Q: A phenylalanine on a loop stands out in this site, among helices rich in glutamate. The target is a STAS/SEC14 domain-containing protein from Halobacteria: MTSQRNEIPDPDRYEWEFENRDGVGIWFMNGWQGFADETLEAASQHYRERGKQSDIEATVAVFGDETSLPKETQEYMGEEWSANGAYTGVERVGFVSDGITAMAVKSRMDIDGAEVESFDDLEAALEWARGA

The starting minibinder has 87 residues: SAELREEVSYLERDLKYLPLMVASIQDQIRMLEMIAAGAKNVPGAPPSFYDPEARKKILAELKEKIAASPERYKKALAEYEAAKAQL

Computed backbone of the complex, before any changes:
């Protein structure tokens, strides 16, 4: 497997990584602890700006197994990530986790113009995101 | 312009959610202080909160962030108002 490219400004400071795989932008939030914090804010801003670029046709976010989502996080993600998803213009937004986190995030999403789906396997999410 | 209106909307949402981030920081500080006092099963506390060296660093960083939060809000409000004034 070739090394994944990381396009974020300060990867040692933030607990997330980004990769573009064949037009699917992937935000790896595996190290993120689930708090409404500067990591989530930076990832949300990056998703908004990077996901709007013409080389990104769909997006996928990957969460760590059993990441807890406190009330503050759920309020932030439901409104902010839905608005950012609509802003990017992508038609497919996927969420991946081994536990229930991806389903919980999906349940908060209302993205105008996009299908939202959750998965327990990254490769399944990528297949779906590419429009298969 | 449509891009300026979208920027204003984004800044407005950021202002709306800064207090949520402060509440999250306050909750984390409370968890860290409980664990430092001997609590063992604090709901929502990640494993790093139970490591004494990590806990000390995290607590210091969070206290700095809470102390800086009034100035961060003030700056965000000024940015919002400046962008809104261009509409």
């Amino acid at each position: 497997m070739t090394s994944q490219r990381n396009e974020i400004p300060d990867p040692d400071r933030y607990e997330w990584e980004f990769e573009n795989r064949d037009g699917v932008g992937i935000w790896f939030m595996n190290g993120w602890q689930g708090f409404a914090d500067e990591t989530l804010e930076a990832a949300s801003q990056h998703y908004r700006e990077r996901g709007k670029q013409s080389d990104i046709e769909a997006t996928v976010a990957v969460f760590g197994d059993e990441t807890s989502l406190p009330k503050e996080t759920q309020e932030y993600m439901g409104e902010e990530w839905s608005a950012n998803g609509a802003y990017t213009g992508v038609e497919r937004v996927g969420f991946v986790s081994d536990g229930i986190t991806a389903m919980a995030v999906k349940s908060r999403m209302d993205i105008d113009g996009a299908e939202v789906e959750s998965f327990d396997d990254l490769e399944a999410a990528l297949e779906w995101a590419r429009g298969a | 312009s449509a891009e300026l209106r979208e920027e204003v909307s984004y800044l407005e949402r950021d202002l709306k959610y800064l207090p949520l981030m402060v509440a999250s920081i306050q909750d984390q500080i409370r968890m860290l202080e409980m664990i430092a006092a001997g609590a063992k099963n604090v709901p929502g506390a990640p494993p790093s909160f139970y490591d004494p060296e990590a806990r000390k660093k995290i607590l210091a960083e969070l206290k700095e962030k809470i102390a800086a939060s009034p100035e961060r809000y003030k700056k965000a409000l000024a940015e919002y108002e400046a962008a809104k004034a261009q509409l």

How do they meet?

A: Mostly through the binder's first helix, with binder Gln28, Met31 and the loop residues Pro46 and Phe49 gathered around target Phe35. Every structure and binding effect here is computed, not measured.

Q: Does mutating binder Ile25 to Tyr damage the interface?

A: No, it is predicted to benefit binding, and becomes the baseline. On the first helix, Ile25 has no steady partner, whereas the longer tyrosine reaches target Asp37, probably adding useful packing. Binder Tyr10 also gains a hydrogen bond to target Gln45.

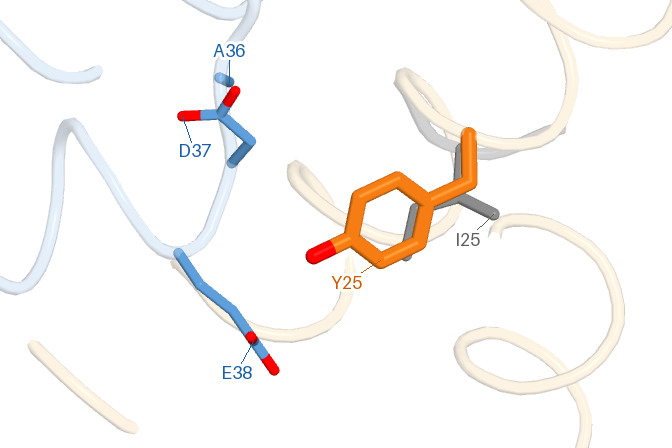
Ile25 to Tyr, with the old side chain gray, the new one orange, and target Ala36, Asp37 and Glu38 blue. Throughout, dashed lines are the polar contacts of just the one model drawn; a bond that most other predictions lack is treated as absent in the text.

Q: Would Tyr17 to Met with Arg72 to Glu improve on that baseline?

A: No, a predicted setback. Met17 keeps target Tyr76 but loses the ring's other contacts, including a hydrogen bond to target Glu79. On the second helix, binder Glu72 forfeits salt bridges to target Glu38 and Glu41. Either mutation could be responsible.

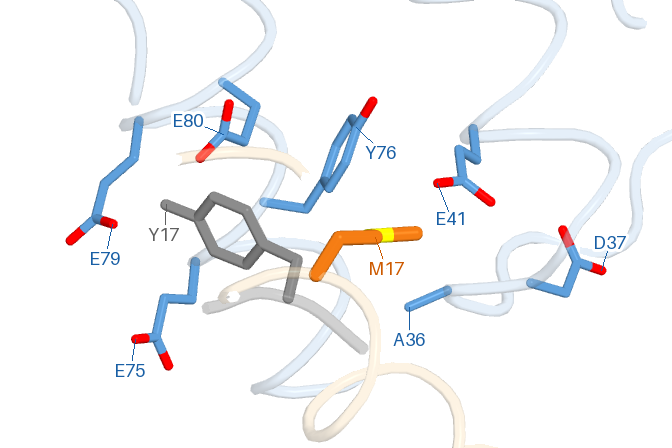
Tyr17 to Met, near target Tyr76 and Glu79.

Q: Suppose only Tyr17 changes, to Ile. Is that an upgrade?

A: Yes, a predicted upgrade, and the new baseline. Ile17 also gives up that hydrogen bond but rests against target Tyr76 and Glu80, while binder Leu20 and Met21 gain contact with Tyr76. A compact, branched side chain may let its neighbours close around the target's ring.

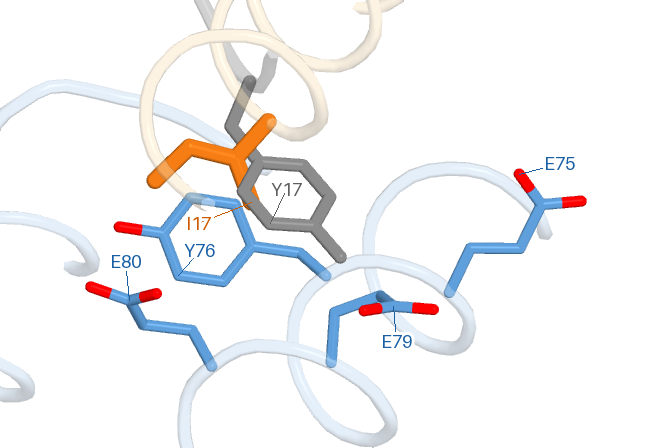
Tyr17 to Ile, near target Tyr76, Glu79 and Glu80.

Q: What does Ser24 to Pro do to target engagement?

A: Far weaker engagement is expected. Ser24 sits against target Ala36 and hydrogen-bonds to its backbone; with proline, the binder cannot be placed reliably. Proline lacks the hydroxyl and may also distort the first helix.

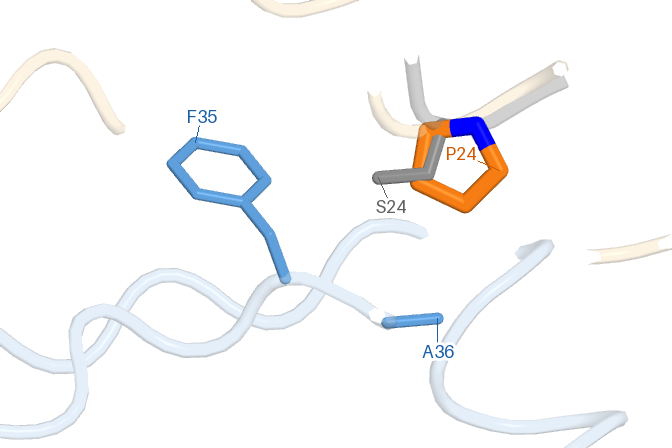
Ser24 to Pro, with target Phe35 and Ala36.

Q: Should Asp14 to Arg with Ala83 to Leu count as a downgrade?

A: No, a computed upgrade, and both are carried forward. Binder Asp14 lies near the like charge of target Glu80, whereas arginine forms salt bridges to target Glu41 and Glu80, though binder Arg13 loses its bridge to the latter. Binder position 83, on the second helix, has no steady contact either way. Charge reversal is the likelier cause, but is not isolated.

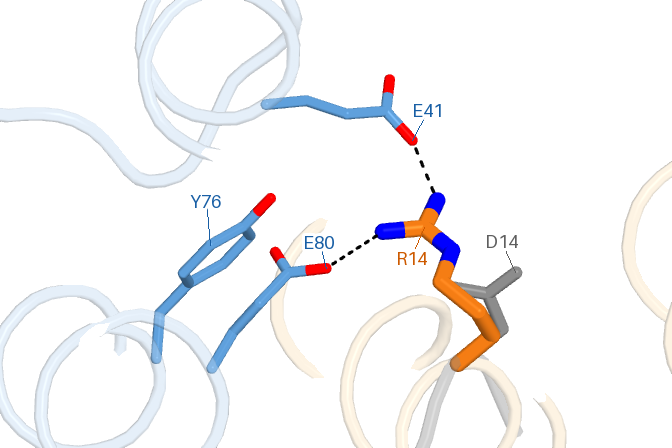
Asp14 to Arg, near target Glu41, Tyr76 and Glu80.

Q: Does Arg13 to Tyr harm the interface?

A: Yes, predicted binding suffers badly. Tyrosine keeps contact with target Ala83, adds target Glu79 and removes a positive charge near target Arg48, so the contacts do not explain the loss.

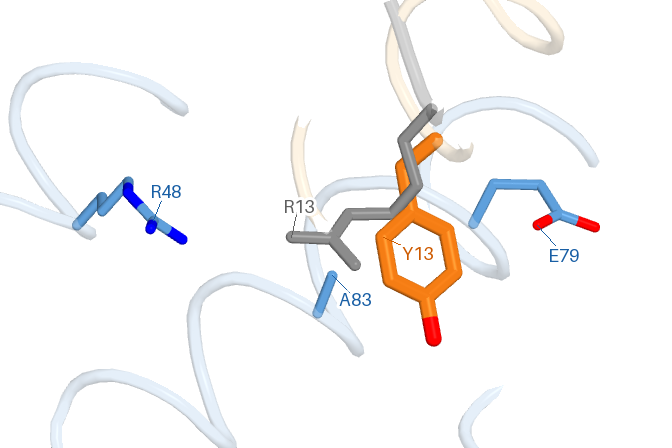
Arg13 to Tyr, near target Arg48, Glu79 and Ala83.

Q: Would swapping in Gln28 to Glu improve our hit?

A: No, the modelled change is lateral, so the baseline stays. These similarly shaped side chains both lie against target Phe35, which apparently tolerates the charge.

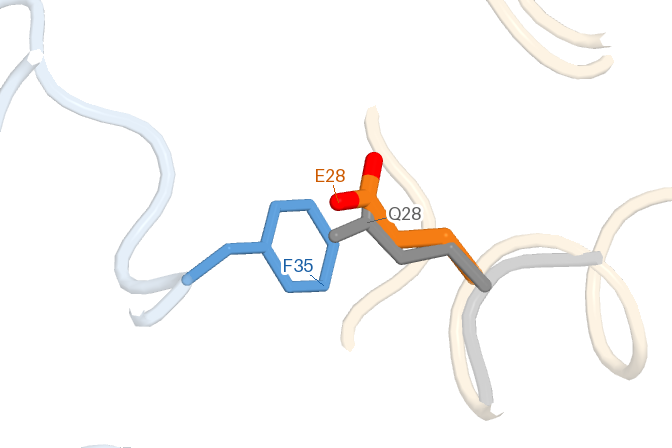
Gln28 to Glu, beside target Phe35.

Q: Suppose Ser24 goes to Ile. An upgrade?

A: No, a large predicted downgrade. As with proline, no dependable binding arrangement emerges. Together they suggest that the close approach to target Ala36 needs a small side chain able to hydrogen-bond to the backbone.

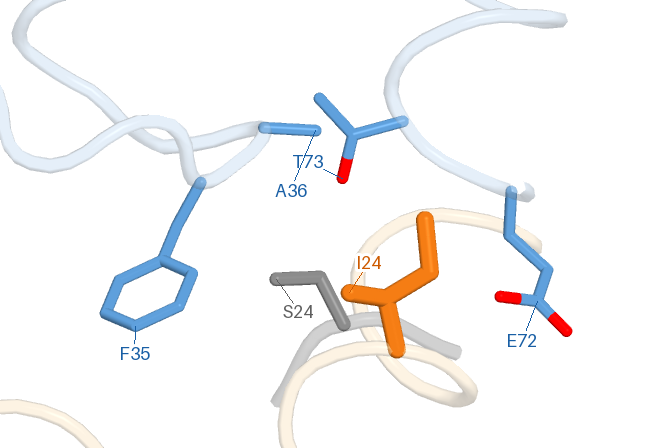
Ser24 to Ile, with target Phe35, Ala36, Glu72 and Thr73.

Q: Predict the consequence of Leu20 to Val with Met21 to Lys.

A: Much weaker engagement is predicted. Valine loses leucine's packing against target Glu75 and Tyr76. Lys21 forms salt bridges to target Glu38 and Glu41 but also leaves Tyr76. The new charge pairs seemingly cannot replace hydrophobic cover on that ring, although neither mutation can be blamed alone.

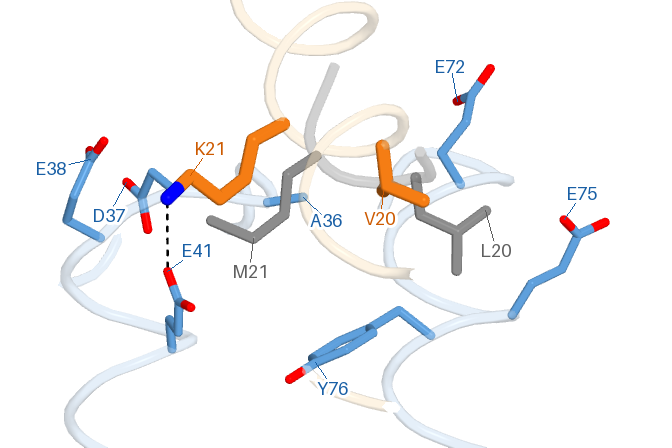
Leu20 to Val and Met21 to Lys, near target Glu38, Glu41, Glu75 and Tyr76.

Q: Is Arg14 to Phe a downgrade from the baseline?

A: Yes, a steep one in the predictions. Phenylalanine only grazes target Glu41 and cannot reproduce arginine's salt bridges to target Glu41 and Glu80. Binder Arg13 regains its bridge to Glu80, apparently too little to compensate.

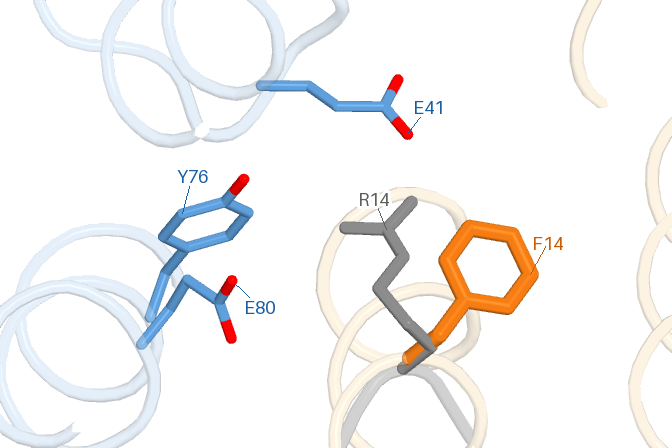
Arg14 to Phe, near target Glu41, Tyr76 and Glu80.

Q: Does Asp27 to Glu with Pro46 to Arg damage the interface?

A: Yes, binding is expected to suffer greatly. Binder Glu27 no longer sits near target Glu72, and Arg46 in the binder's loop keeps target Gln33 but loses Phe35. The binder shifts, and its Arg14 loses the bridge to target Glu80. Losing proline's ring against Phe35 may matter, but the pairing leaves that open.

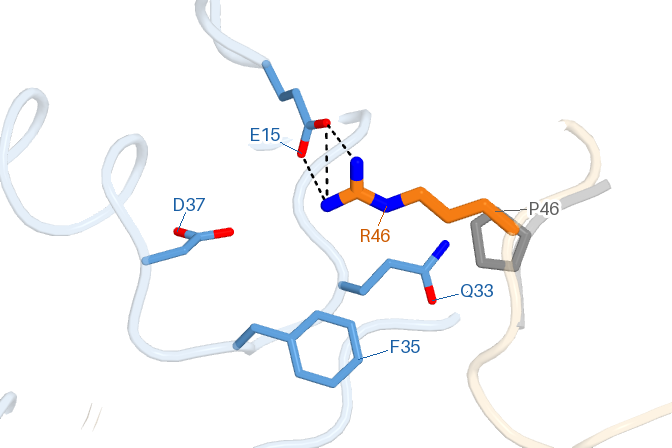
Pro46 to Arg, with the old binder overlaid on the new pose, near target Gln33 and Phe35.

Q: Would the Glu6 to Asp variant improve on the baseline?

A: No, it is predicted to be a sideways step, and is not kept. Early in the first helix, the shorter acid still touches target Tyr87 but loses the salt bridge to target Arg48, suggesting that this bridge contributes little.

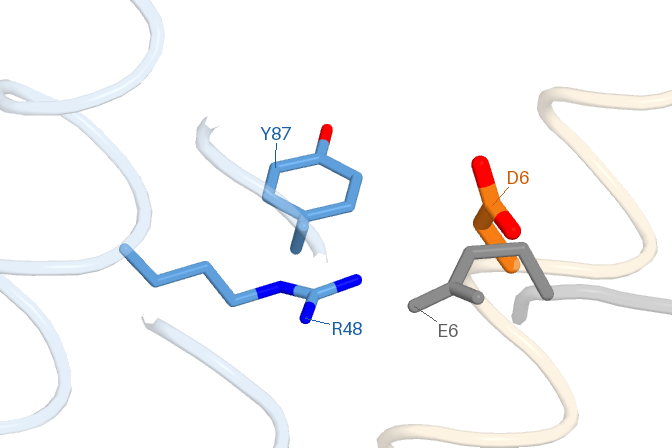
Glu6 to Asp, near target Arg48 and Tyr87.

Q: Suppose we combine Ala23 to Pro and Glu53 to Lys. Is that an upgrade?

A: No, a major computed downgrade. Pro23 touches target Glu72 as alanine does, and position 53, on the binder's second helix, has no steady partner either way. However, binder Met21 loses target Glu38 and Tyr76, and binder Arg14 its bridge to target Glu80. Proline plausibly disturbs the first helix, though its effect is not separated from lysine's.

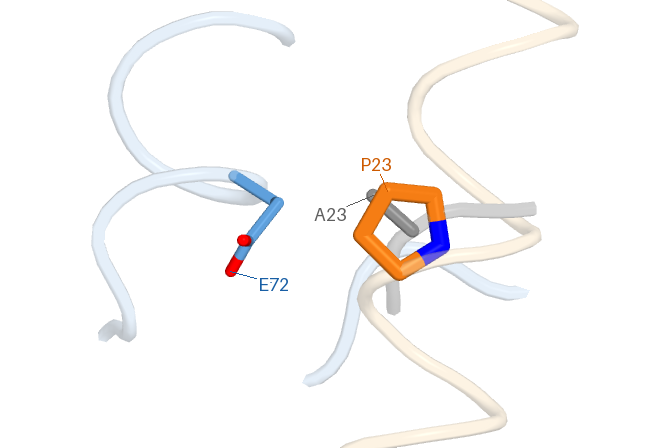
Ala23 to Pro, beside target Glu72.

Q: What follows for engagement from Tyr25 to Leu with Asp27 to Asn?

A: No real change is predicted, so the baseline stands. Leu25 loses tyrosine's packing with target Asp37 and its hydrogen bond to target Glu38, while Asn27 replaces a like-charge approach to target Glu72 with a hydrogen bond. These may cancel, or both may be minor.

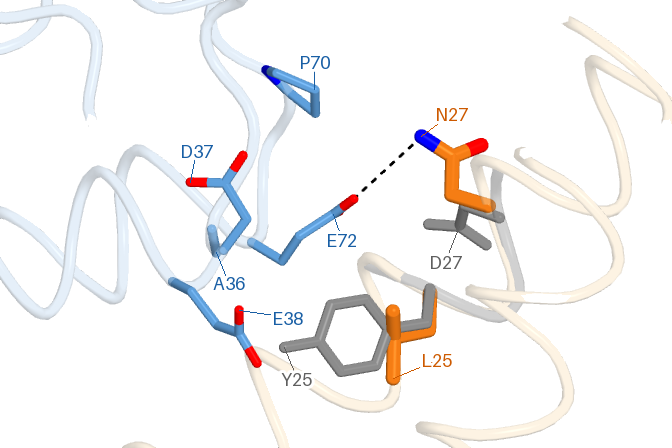
Tyr25 to Leu and Asp27 to Asn, near target Asp37, Glu38 and Glu72.

Q: Should Gln28 to Phe be considered a downgrade?

A: Yes, a severe one as modelled. The new ring still meets target Phe35, but the binder shifts: its Tyr10 loses the hydrogen bond to target Gln45, and its Arg14 the packing against target Glu41. Since glutamate is tolerated here, bulk is the likely problem.

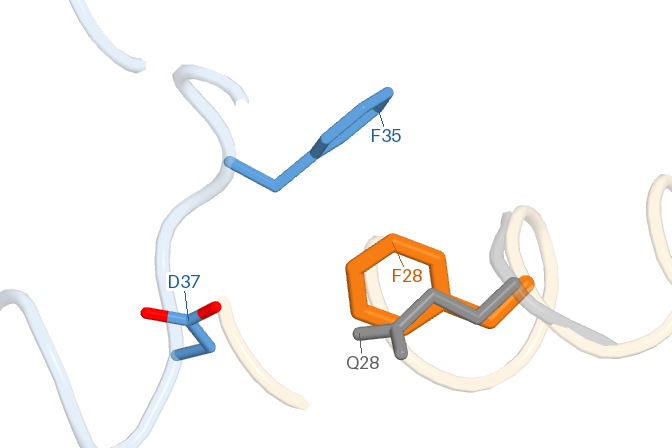
Gln28 to Phe, with the old binder overlaid on the new pose, near target Phe35 and Asp37.

Q: Does Asp27 to Ser hurt the interface?

A: No, predicted binding holds, and the baseline is unchanged. Serine merely brushes target Glu72, so the repulsion it removes is probably mild.

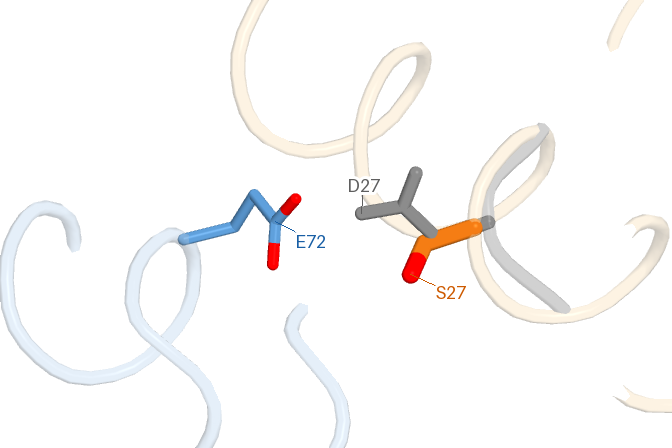
Asp27 to Ser, beside target Glu72.

Q: Would Leu20 to Phe improve our hit?

A: No, a large predicted setback. Phenylalanine only skims target Ala36, Glu72 and Glu75 and loses target Tyr76, while binder Arg14 loses its bridge to target Glu80. Leucine's shape seems to matter beyond its hydrophobicity.

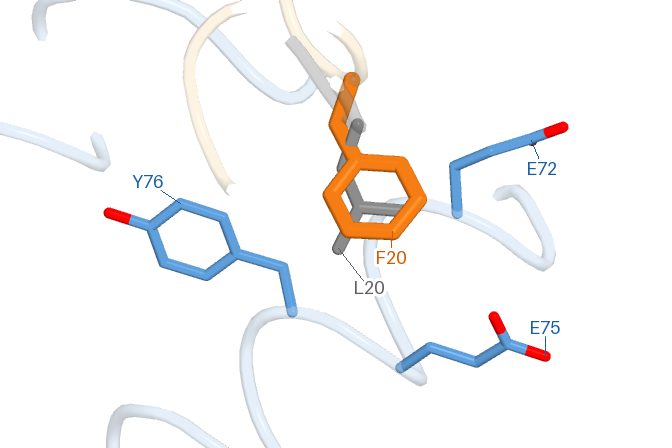
Leu20 to Phe, near target Glu72, Glu75 and Tyr76.

Q: Which design comes out best?

A: The one carrying Asp14 to Arg, Tyr17 to Ile, Ile25 to Tyr and Ala83 to Leu. Its interface is confidently modelled and predicted to be far better than the starting one: SAELREEVSYLERRLKILPLMVASYQDQIRMLEMIAAGAKNVPGAPPSFYDPEARKKILAELKEKIAASPERYKKALAEYEALKAQL

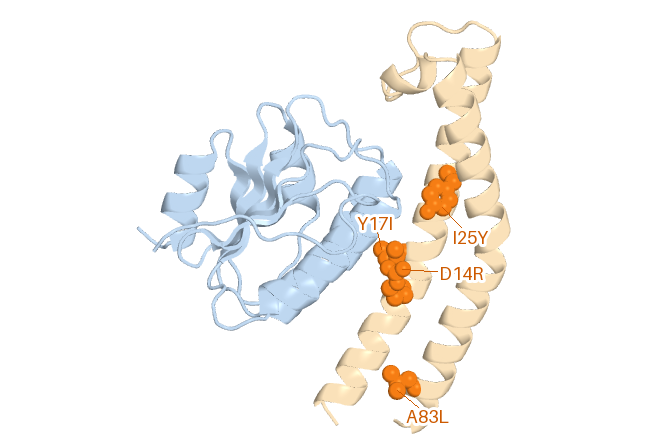
The final complex, with the target pale blue, the binder pale orange and the mutated side chains as orange spheres.

Q: What does this target want from a binder?

A: The predictions favor a helix that offers positive charge to the target's glutamates and well-fitted aliphatic side chains to its Tyr76. On the binder, that means Arg14 between target Glu41 and Glu80, and Ile17, Leu20 and Met21 around the ring. They also favor a small hydrogen-bonding Ser24 against target Ala36, Tyr25 reaching target Asp37, and keeping binder Arg13 and the cluster around target Phe35. Binder positions 6 and 27 appear more forgiving.

They argue against proline in the middle of that helix, bulkier side chains at binder positions 20, 24 and 28, aromatic replacements for Arg13 or Arg14, and trading the packing around target Tyr76 for extra salt bridges.